Nanobody swaps against a bacterial DUF2384 protein

The target is a bacterial DUF2384 domain-containing protein: MIQAEKIAEVMGVTCRIHSLFDLAETVAHGLPKKALQATIKHLTLDSETAKLISNQLVPPATFKRRKTRLSPQESERVERLARVYATALDVWDDDDDTRQFLFAPHAMLNQKRPIDVAFTELGARQIEQILSNIKYGLPA

The starting binder is a 116-residue nanobody: QLQLVESGGGLVQAGGSMRLSCAASGSIRGSWTGWHRQAPGKQRELVAAILGKQRRYDDSVKGRFTISRDNTKNTVYLQMNSLKVEDTAVYYCARLDLPREFRQYWGQGTQVTVSS

Predicted structure:
């Protein structure tokens, strides 16, 4: 399981997060608004893709109405994508390779892209399992 | 179907250097890709493999061999320095997909001969 600190780094959270418990409490309280943009900047360098993912996580009108924090539900969606990114980065140790994996159709996902599958919690767990199998499947 | 073509092998004096290349007909980014070798009378053994920035080496070549890749050319390289007679083998490029039901892809091999 990916360390909570790695997830927090993707989200650009300034408070210290040292455990999954700390992360869960922060998400339940609502992430800072900046966590959305920080997460999106990791996921993609393409501005149009960034808008699409951002709007899917937090609709623009809703985001404009937030003063300092996202809702708990919006925060869970942001954390989920941040967790998937952090988990993939742990495998590839390279942002470009990580993005290539997330945005390319995958045979084990019936040619769906991992990023699209990761928008649900069960889908994210499936992606994390694929990543674990890749990392630990070095041929003898 | 992915094709792998090795090049760069040949004869080299002990202590010398050689660079092997493996050109792939498609992307090598998503899987462990690397080099195996088979010496006469011996079984094929892993030499080096690369996945993203992760690199793995057999203990017998650590510090002497370096694996690298160029994703824009779909090419993996093996830089072999301080070559020894015991490095003499046929070197095979391989892409080893997971899960195991996918085909593993192997090149035809390139001979490396290290003379004393």
């Amino acid at each position: 399981m990916i360390q909570a600190e790695k997830i927090a780094e993707v989200m650009g959270v300034t408070c210290r997060i040292h455990s999954l418990f700390d992360l869960a409490e922060t998400v339940a309280h609502g992430l800072p608004k900046k966590a959305l943009q920080a997460t999106i900047k990791h996921l993609t360098l393409d501005s149009e893709t960034a808008k699409l993912i951002s709007n899917q996580l937090v609709p623009p009108a809703t985001f404009k109405r937030r003063k300092t924090r996202l809702s708990p539900q919006e925060s869970e969606r942001v954390e989920r994508l941040a967790r998937v990114y952090a988990t993939a980065l742990d495998v590839w140790d390279d942002d470009d390779d990580t993005r290539q994996f997330l945005f390319a159709p995958h045979a084990m996902l019936n040619q769906k892209r991992p990023i699209d599958v990761a928008f649900t919690e069960l889908g994210a767990r499936q992606i994390e399992q694929i990543l674990s199998n890749i990392k630990y499947g070095l041929p003898a | 179907q992915l094709q792998l073509v090795e090049s760069g092998g040949g004869l080299v004096q002990a202590g010398g250097s050689m660079r092997l290349s493996c050109a792939a007909s498609g992307s090598i980014r998503g899987s462990w890709t690397g080099w195996h070798r088979q010496a006469p009378g011996k079984q094929r053994e892993l030499v080096a493999a690369i996945l993203g920035k992760q690199r793995r080496y057999d203990d017998s070549v650590k510090g002497r061999f370096t694996i690298s890749r160029d994703n824009t050319k779909n090419t993996v390289y093996l830089q072999m320095n301080s070559l020894k007679v015991e490095d003499t083998a046929v070197y095979y490029c391989a892409r080893l997909d997971l899960p195991r039901e996918f085909r593993q892809y192997w090149g035809q091999g390139t001979q490396v001969t290290v003379s004393s």

The site on the target combines an acidic stretch from Asp90 to Asp97, hydrophobic helix residues including Trp92 and Ile134, and loops around Met108 and Leu138. The binder's first two binding loops, CDR1 and CDR2, meet the acidic stretch and target Leu138, while CDR3 reaches target Met108, Ile134 and Pro139. Numbering is sequential along each chain, with no antibody scheme.

Nothing here is measured: every structure and effect on binding is a computed prediction. Each candidate makes swaps in the baseline, the best binder so far, and they carry forward only if it comes out ahead.

What happens with leucine in place of Gly52 and tyrosine in place of Leu96? The glycine grazes target Trp92 and Asp97, while the old leucine rests on target Pro139.

Prediction: The candidate comes out behind. It cannot be placed reliably on the target, so there are no contacts to explain the result or single out either swap.

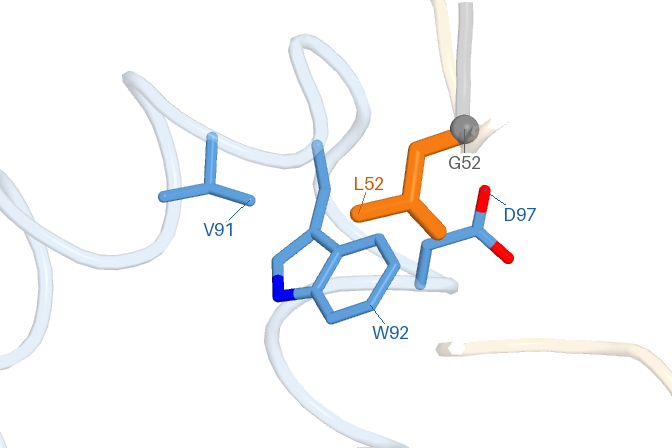
Leucine in place of Gly52, overlaid on the earlier pose near target Val91, Trp92 and Asp97, with the old residue gray, the new orange and the target's blue. Here and below, any dashes link polar atoms that lie close in one sampled model; only those that persist from model to model count as bonds in the text.

What about leucine in place of Gly30 and isoleucine in place of Pro99? The glycine only brushes target Trp92, and the proline lies against target Met108.

Prediction: This pair comes out far ahead and becomes the baseline. Binder Leu30 hydrogen-bonds through its backbone to target Trp92 and nestles among that residue, Asp97, Gln100 and Phe101. Binder Ile99 meets target His106 and Ile134. Burying more hydrophobic surface probably helps, though the credit cannot be divided between the swaps.

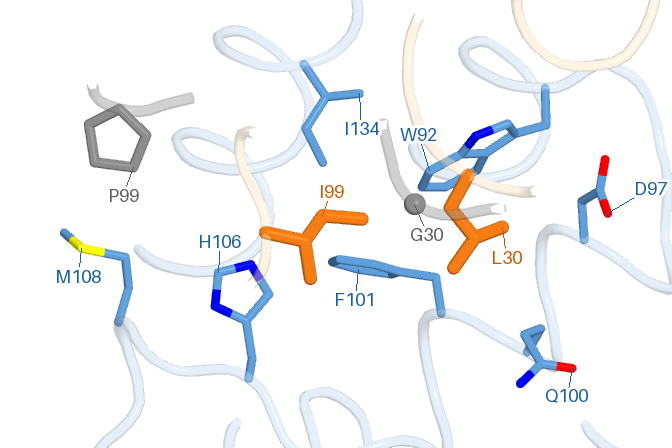
Leucine in place of Gly30 and isoleucine in place of Pro99, with target Trp92, Phe101, His106 and Ile134.

How does valine in place of Gln54 fare? This CDR2 glutamine hydrogen-bonds to the target backbone at Asp90 and Val91.

Prediction: It falls behind the baseline. Valine touches target Lys135, but its side chain cannot form hydrogen bonds, a likely reason for the setback. Binder Leu30 and Trp32 also lose hydrogen bonds, although binder Arg56 gains one to the backbone of target Lys135.

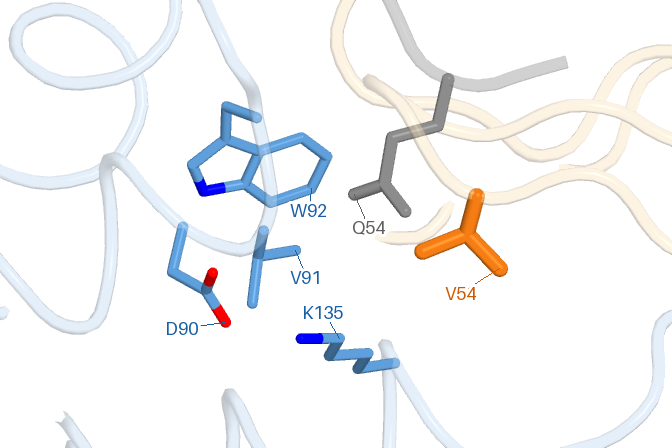
Valine in place of Gln54, with target Asp90, Val91 and Lys135.

What follows from leucine in place of Arg29 and valine in place of Phe102? The arginine forms a salt bridge with target Asp97, and the phenylalanine covers target Ala107 and Met108.

Prediction: The swaps leave the design behind. The leucine scarcely reaches target Asp97, and the valine has no lasting contact. Losing a charge pair beside the acidic stretch could be responsible, as could losing the ring's reach.

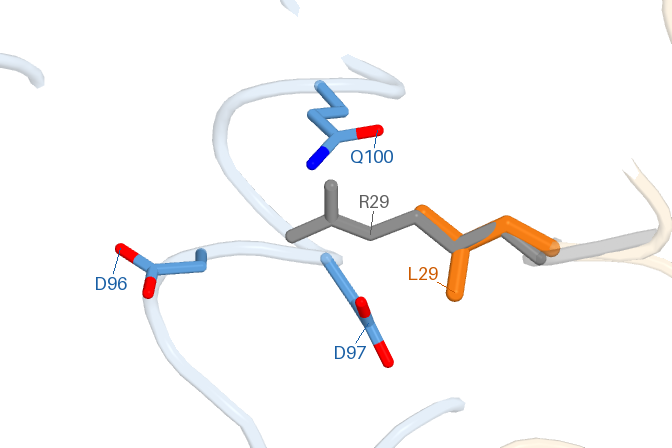
Leucine in place of Arg29, with target Asp96, Asp97 and Gln100.

What comes of threonine in place of Leu30 and tyrosine in place of Leu98? The first leucine sits among target Trp92, Asp97, Gln100 and Phe101, the second against target Ile134 and Gly137.

Prediction: This candidate lands far behind. Threonine keeps the backbone bond to target Trp92 but no longer reaches target Gln100 or Phe101, while tyrosine meets target Phe101 and Ile134. A short, polar side chain may fill the space at binder position 30 poorly, though the bulky tyrosine could also contribute.

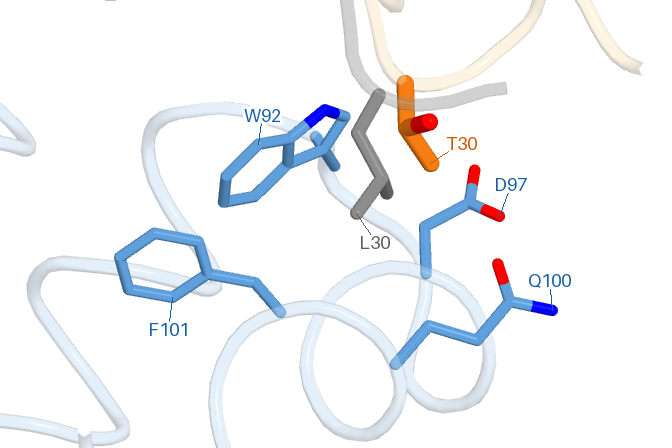
Threonine in place of Leu30, with target Trp92, Asp97, Gln100 and Phe101.

How about threonine in place of Gln54 and proline in place of Arg100? The glutamine bonds to the backbone of target Asp90 and Val91, while the CDR3 arginine just grazes target Ala107.

Prediction: The pair comes out behind. Threonine makes no steady contact, and proline only skims target Ala107 and Met108. Although polar, threonine is probably too short to replace glutamine. Proline may also reshape CDR3, since binder Phe102 loses target Met108.

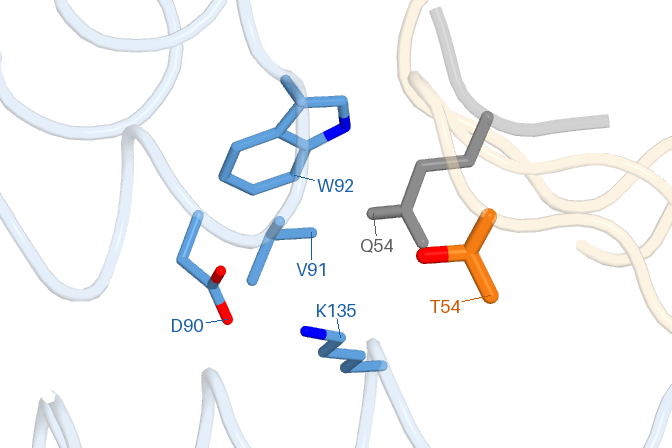
Threonine in place of Gln54, with target Asp90, Val91 and Lys135.

What is the effect of tyrosine in place of Phe102 and threonine in place of Gln104? In CDR3, the phenylalanine contacts target Ala107 and Met108, and the glutamine contacts target Pro139.

Prediction: The candidate comes out ahead, and both swaps join the baseline. Tyrosine stays on target Met108, threonine has no stable partner, and binder Leu96 lets go of target Pro139. These contacts do not explain the gain.

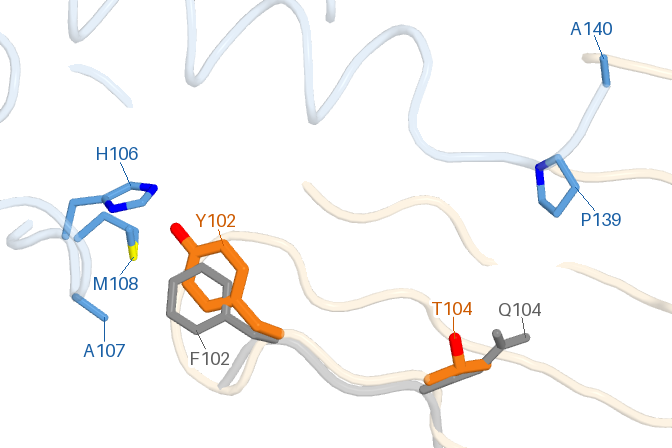
Tyrosine in place of Phe102 and threonine in place of Gln104, with target Ala107, Met108 and Pro139.

What if threonine in place of Gln54 comes with isoleucine in place of Leu98? The glutamine still bonds to target Asp90 and Val91, and the leucine leans on target Ile134.

Prediction: This combination finishes behind. Isoleucine keeps the contact with target Ile134, but threonine again finds no partner, and binder Lys53 loses its backbone bond to target Trp92. A loosened CDR2 is a plausible cause, despite a new bond from binder His36 to target Ala140.

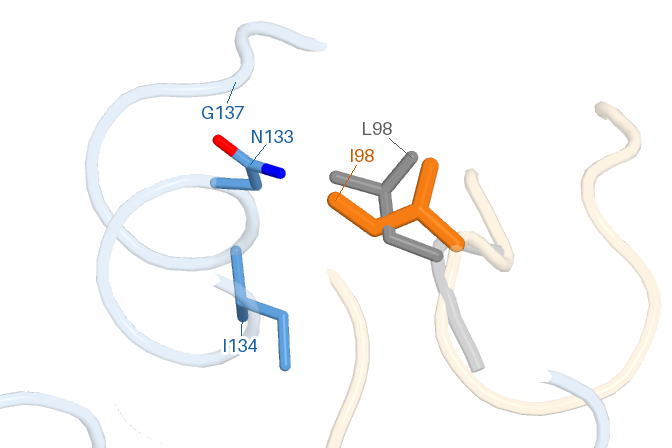
Isoleucine in place of Leu98, with target Asn133, Ile134 and Gly137.

Where do isoleucine in place of Lys53 and tryptophan in place of Tyr102 lead? The lysine forms a salt bridge with target Asp94, touches target Asp93 and bonds backbone to backbone with target Trp92. The tyrosine rests on target Met108.

Prediction: The design drops far behind. Isoleucine retains only target Asp93, while tryptophan meets target Met108 and Asn133. A hydrocarbon side chain probably suits this acidic patch less than a positive one, though the swaps are not separated here.

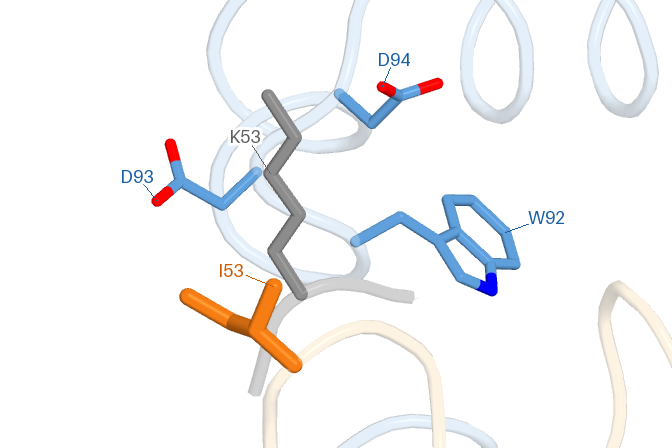
Isoleucine in place of Lys53, with target Trp92, Asp93 and Asp94.

How do arginine in place of Leu51 and leucine in place of Ile99 fare? The old CDR2 leucine sits among target Val91, Trp92 and Ile134. The isoleucine touches target His106 and shares a backbone bond with target Ala107.

Prediction: They come out far behind, with no dependable binding pose. Putting a charge into a hydrophobic cluster is usually costly, but that is an inference from chemistry alone, and the other swap may matter too.

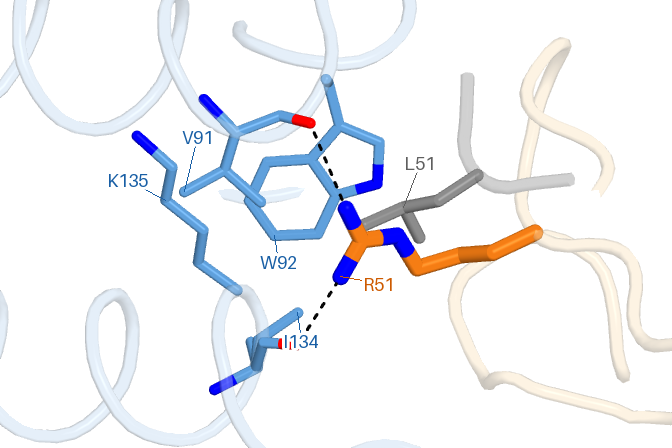
Arginine in place of Leu51, with target Val91, Trp92 and Ile134.

What about valine in place of Ala49 and tryptophan in place of Gln54? The alanine abuts target Leu138, and the glutamine holds the backbone of target Asp90 and Val91.

Prediction: The candidate ends up behind. Tryptophan keeps those bonds and reaches target Lys135, while valine meets target Pro139. However, the pose shifts, and binder Leu30 loses its bond to target Trp92 and its contact with target Phe101. The added bulk may preserve local bonds at the expense of the fit elsewhere.

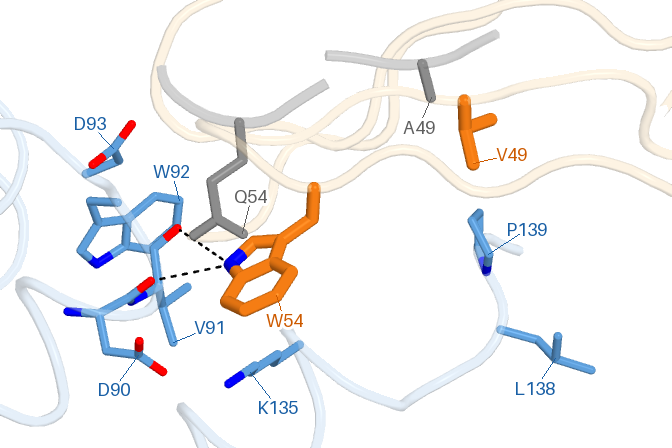
Tryptophan in place of Gln54 and valine in place of Ala49, with target Asp90, Val91, Lys135, Leu138 and Pro139.

What happens with glycine in place of Ala49 and valine in place of Leu96? Both existing residues touch target Leu138, and the leucine also meets target Gly137.

Prediction: This pair falls far behind, and its placement on the target is uncertain. Trimming both side chains might leave target Leu138 poorly covered, but no contacts are available to confirm that.

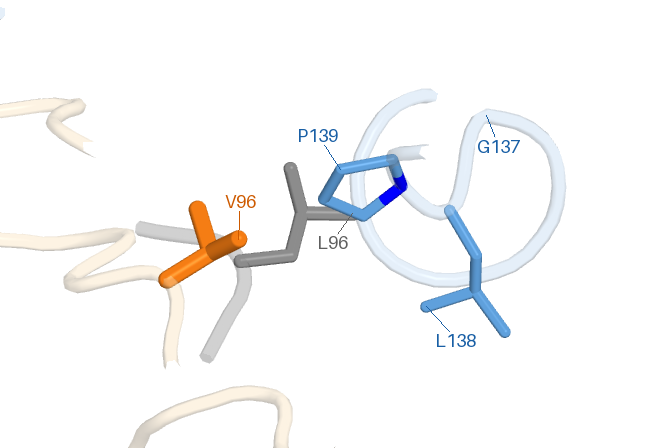
Valine in place of Leu96, with target Gly137, Leu138 and Pro139.

What results from lysine in place of Trp32 and tryptophan in place of Gln54? The CDR1 tryptophan bonds to the backbone of target Ile134 and covers target Leu138. The glutamine bonds to target Asp90 and Val91.

Prediction: The swaps put the design behind. Lysine bonds to the backbone of target Ile134 and Leu138, and the new tryptophan bonds to target Asp90. Binder Leu30 and Lys53, however, both lose their backbone bonds to target Trp92, which may outweigh the new contacts.

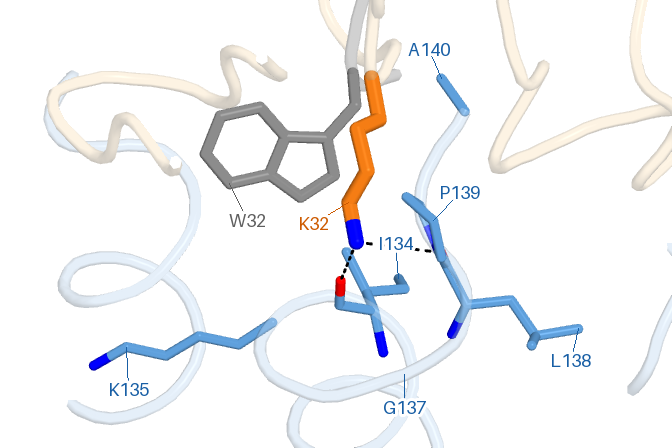
Lysine in place of Trp32, with target Ile134, Leu138, Pro139 and Ala140.

How does histidine in place of Leu96 fare? This CDR3 leucine lies against target Gly137 and Leu138.

Prediction: It comes out far ahead and becomes the baseline. Histidine settles against target Pro139. Elsewhere, binder Leu98 gains a backbone bond to target His106, binder Ile99 reaches target Phe101, and binder Arg29 adds a salt bridge with target Asp96. The gain belongs to this lone swap, perhaps because the compact, polar ring suits the target's terminal loop and lets CDR3 seat better.

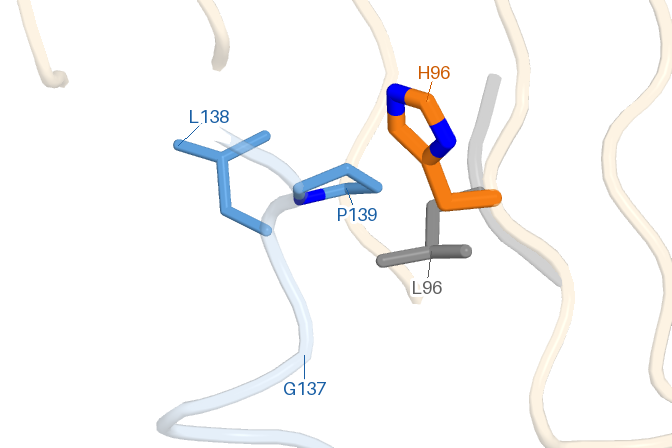
Histidine in place of Leu96, with target Gly137, Leu138 and Pro139.

What does tryptophan in place of Tyr102 do alone? The tyrosine now contacts target His106 and Met108.

Prediction: The candidate comes out behind. Tryptophan touches target Met108 and Asn133, but the backbone bonds from binder Leu98 to target His106 and from binder Ile99 to target Ala107 disappear. The larger ring probably nudges CDR3 out of alignment with that loop.

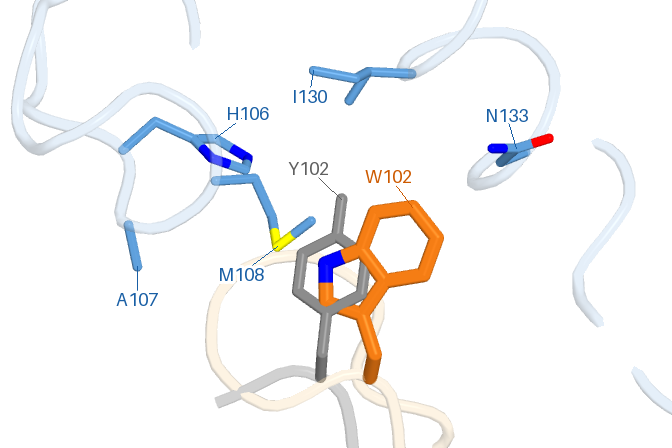
Tryptophan in place of Tyr102, with target His106, Ala107, Met108 and Asn133.

What about leucine in place of Gln54? The glutamine still hydrogen-bonds to the backbone of target Asp90 and Val91.

Prediction: Leucine finishes behind. Like valine, it touches target Lys135 without replacing the hydrogen bonds, and binder Lys53 loses its backbone bond to target Trp92. Since leucine is close to glutamine in size, the missing amide is the likely cause.

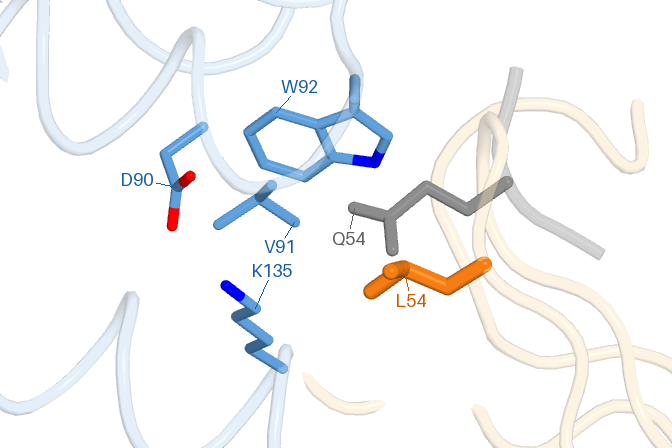
Leucine in place of Gln54, with target Asp90, Val91, Trp92 and Lys135.

What follows from leucine in place of His96 and asparagine in place of Leu98? The histidine rests on target Pro139. The existing leucine touches target Ile134 and bonds through its backbone to target His106.

Prediction: Together they come out far behind. The restored leucine meets target Gly137, and asparagine stays by target Ile134 without the backbone bond. Binder Arg29 and Arg69 lose salt bridges, and binder Ile99 leaves target Phe101. Undoing the histidine swap probably explains much of this, and a polar residue beside target Ile134 may add to it.

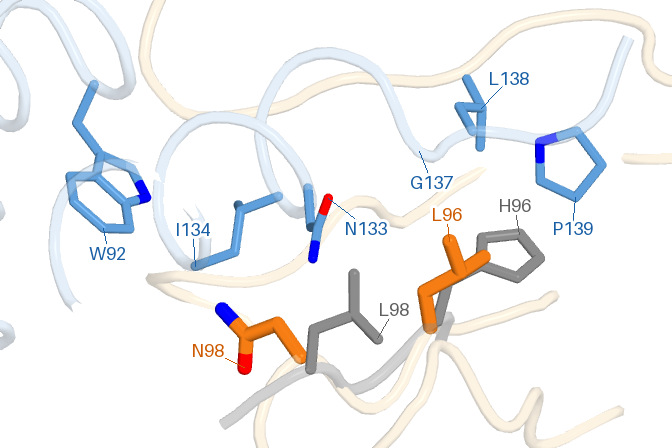
Asparagine in place of Leu98 and leucine in place of His96, with target Ile134, Gly137 and Pro139.

The best design overall comes out far ahead of the start in the prediction, with a confidently modelled interface. It carries Leu30, His96, Ile99, Tyr102 and Thr104: QLQLVESGGGLVQAGGSMRLSCAASGSIRLSWTGWHRQAPGKQRELVAAILGKQRRYDDSVKGRFTISRDNTKNTVYLQMNSLKVEDTAVYYCARHDLIREYRTYWGQGTQVTVSS

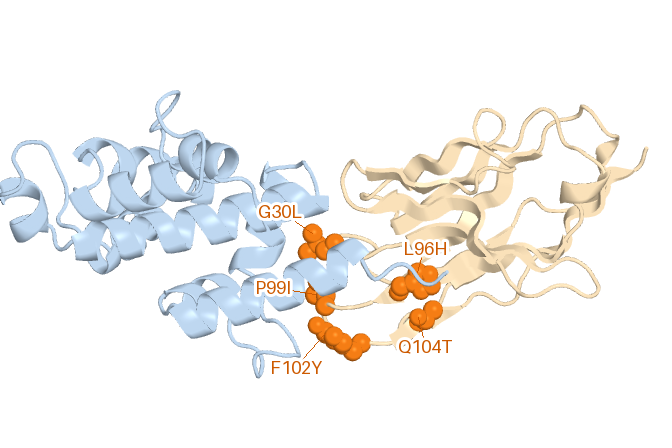
The whole final complex, with the target pale blue, the binder pale orange and the side chains that differ from the start as orange spheres.

What does this target want from a binder? The predictions favor a hydrophobic center, with binder Leu30, Leu51, Leu98 and Ile99 covering target Val91, Trp92, Phe101 and Ile134. Beside it, they favor positive side chains, with binder Arg29, Lys53 and framework Arg69 facing target Asp94, Asp96 and Asp97. Binder Gln54 supplies a long, slender hydrogen-bonding group for the target backbone, and every candidate replacing it falls behind.

Along the target's loops, the favored binder has Trp32 and a small Ala49 against target Leu138, His96 against target Pro139, and Tyr102 against target His106 and Met108.

Lone swaps argue against valine or leucine at binder position 54, leucine at 96 and tryptophan at 102. Paired swaps suggest, less firmly, avoiding a charge at 51, a short side chain at 30 and the loss of positive charge at 29 or 53. Throughout, the predictions disfavor new contacts that cost the binder its backbone hydrogen bonds to target Trp92, His106 or Ala107.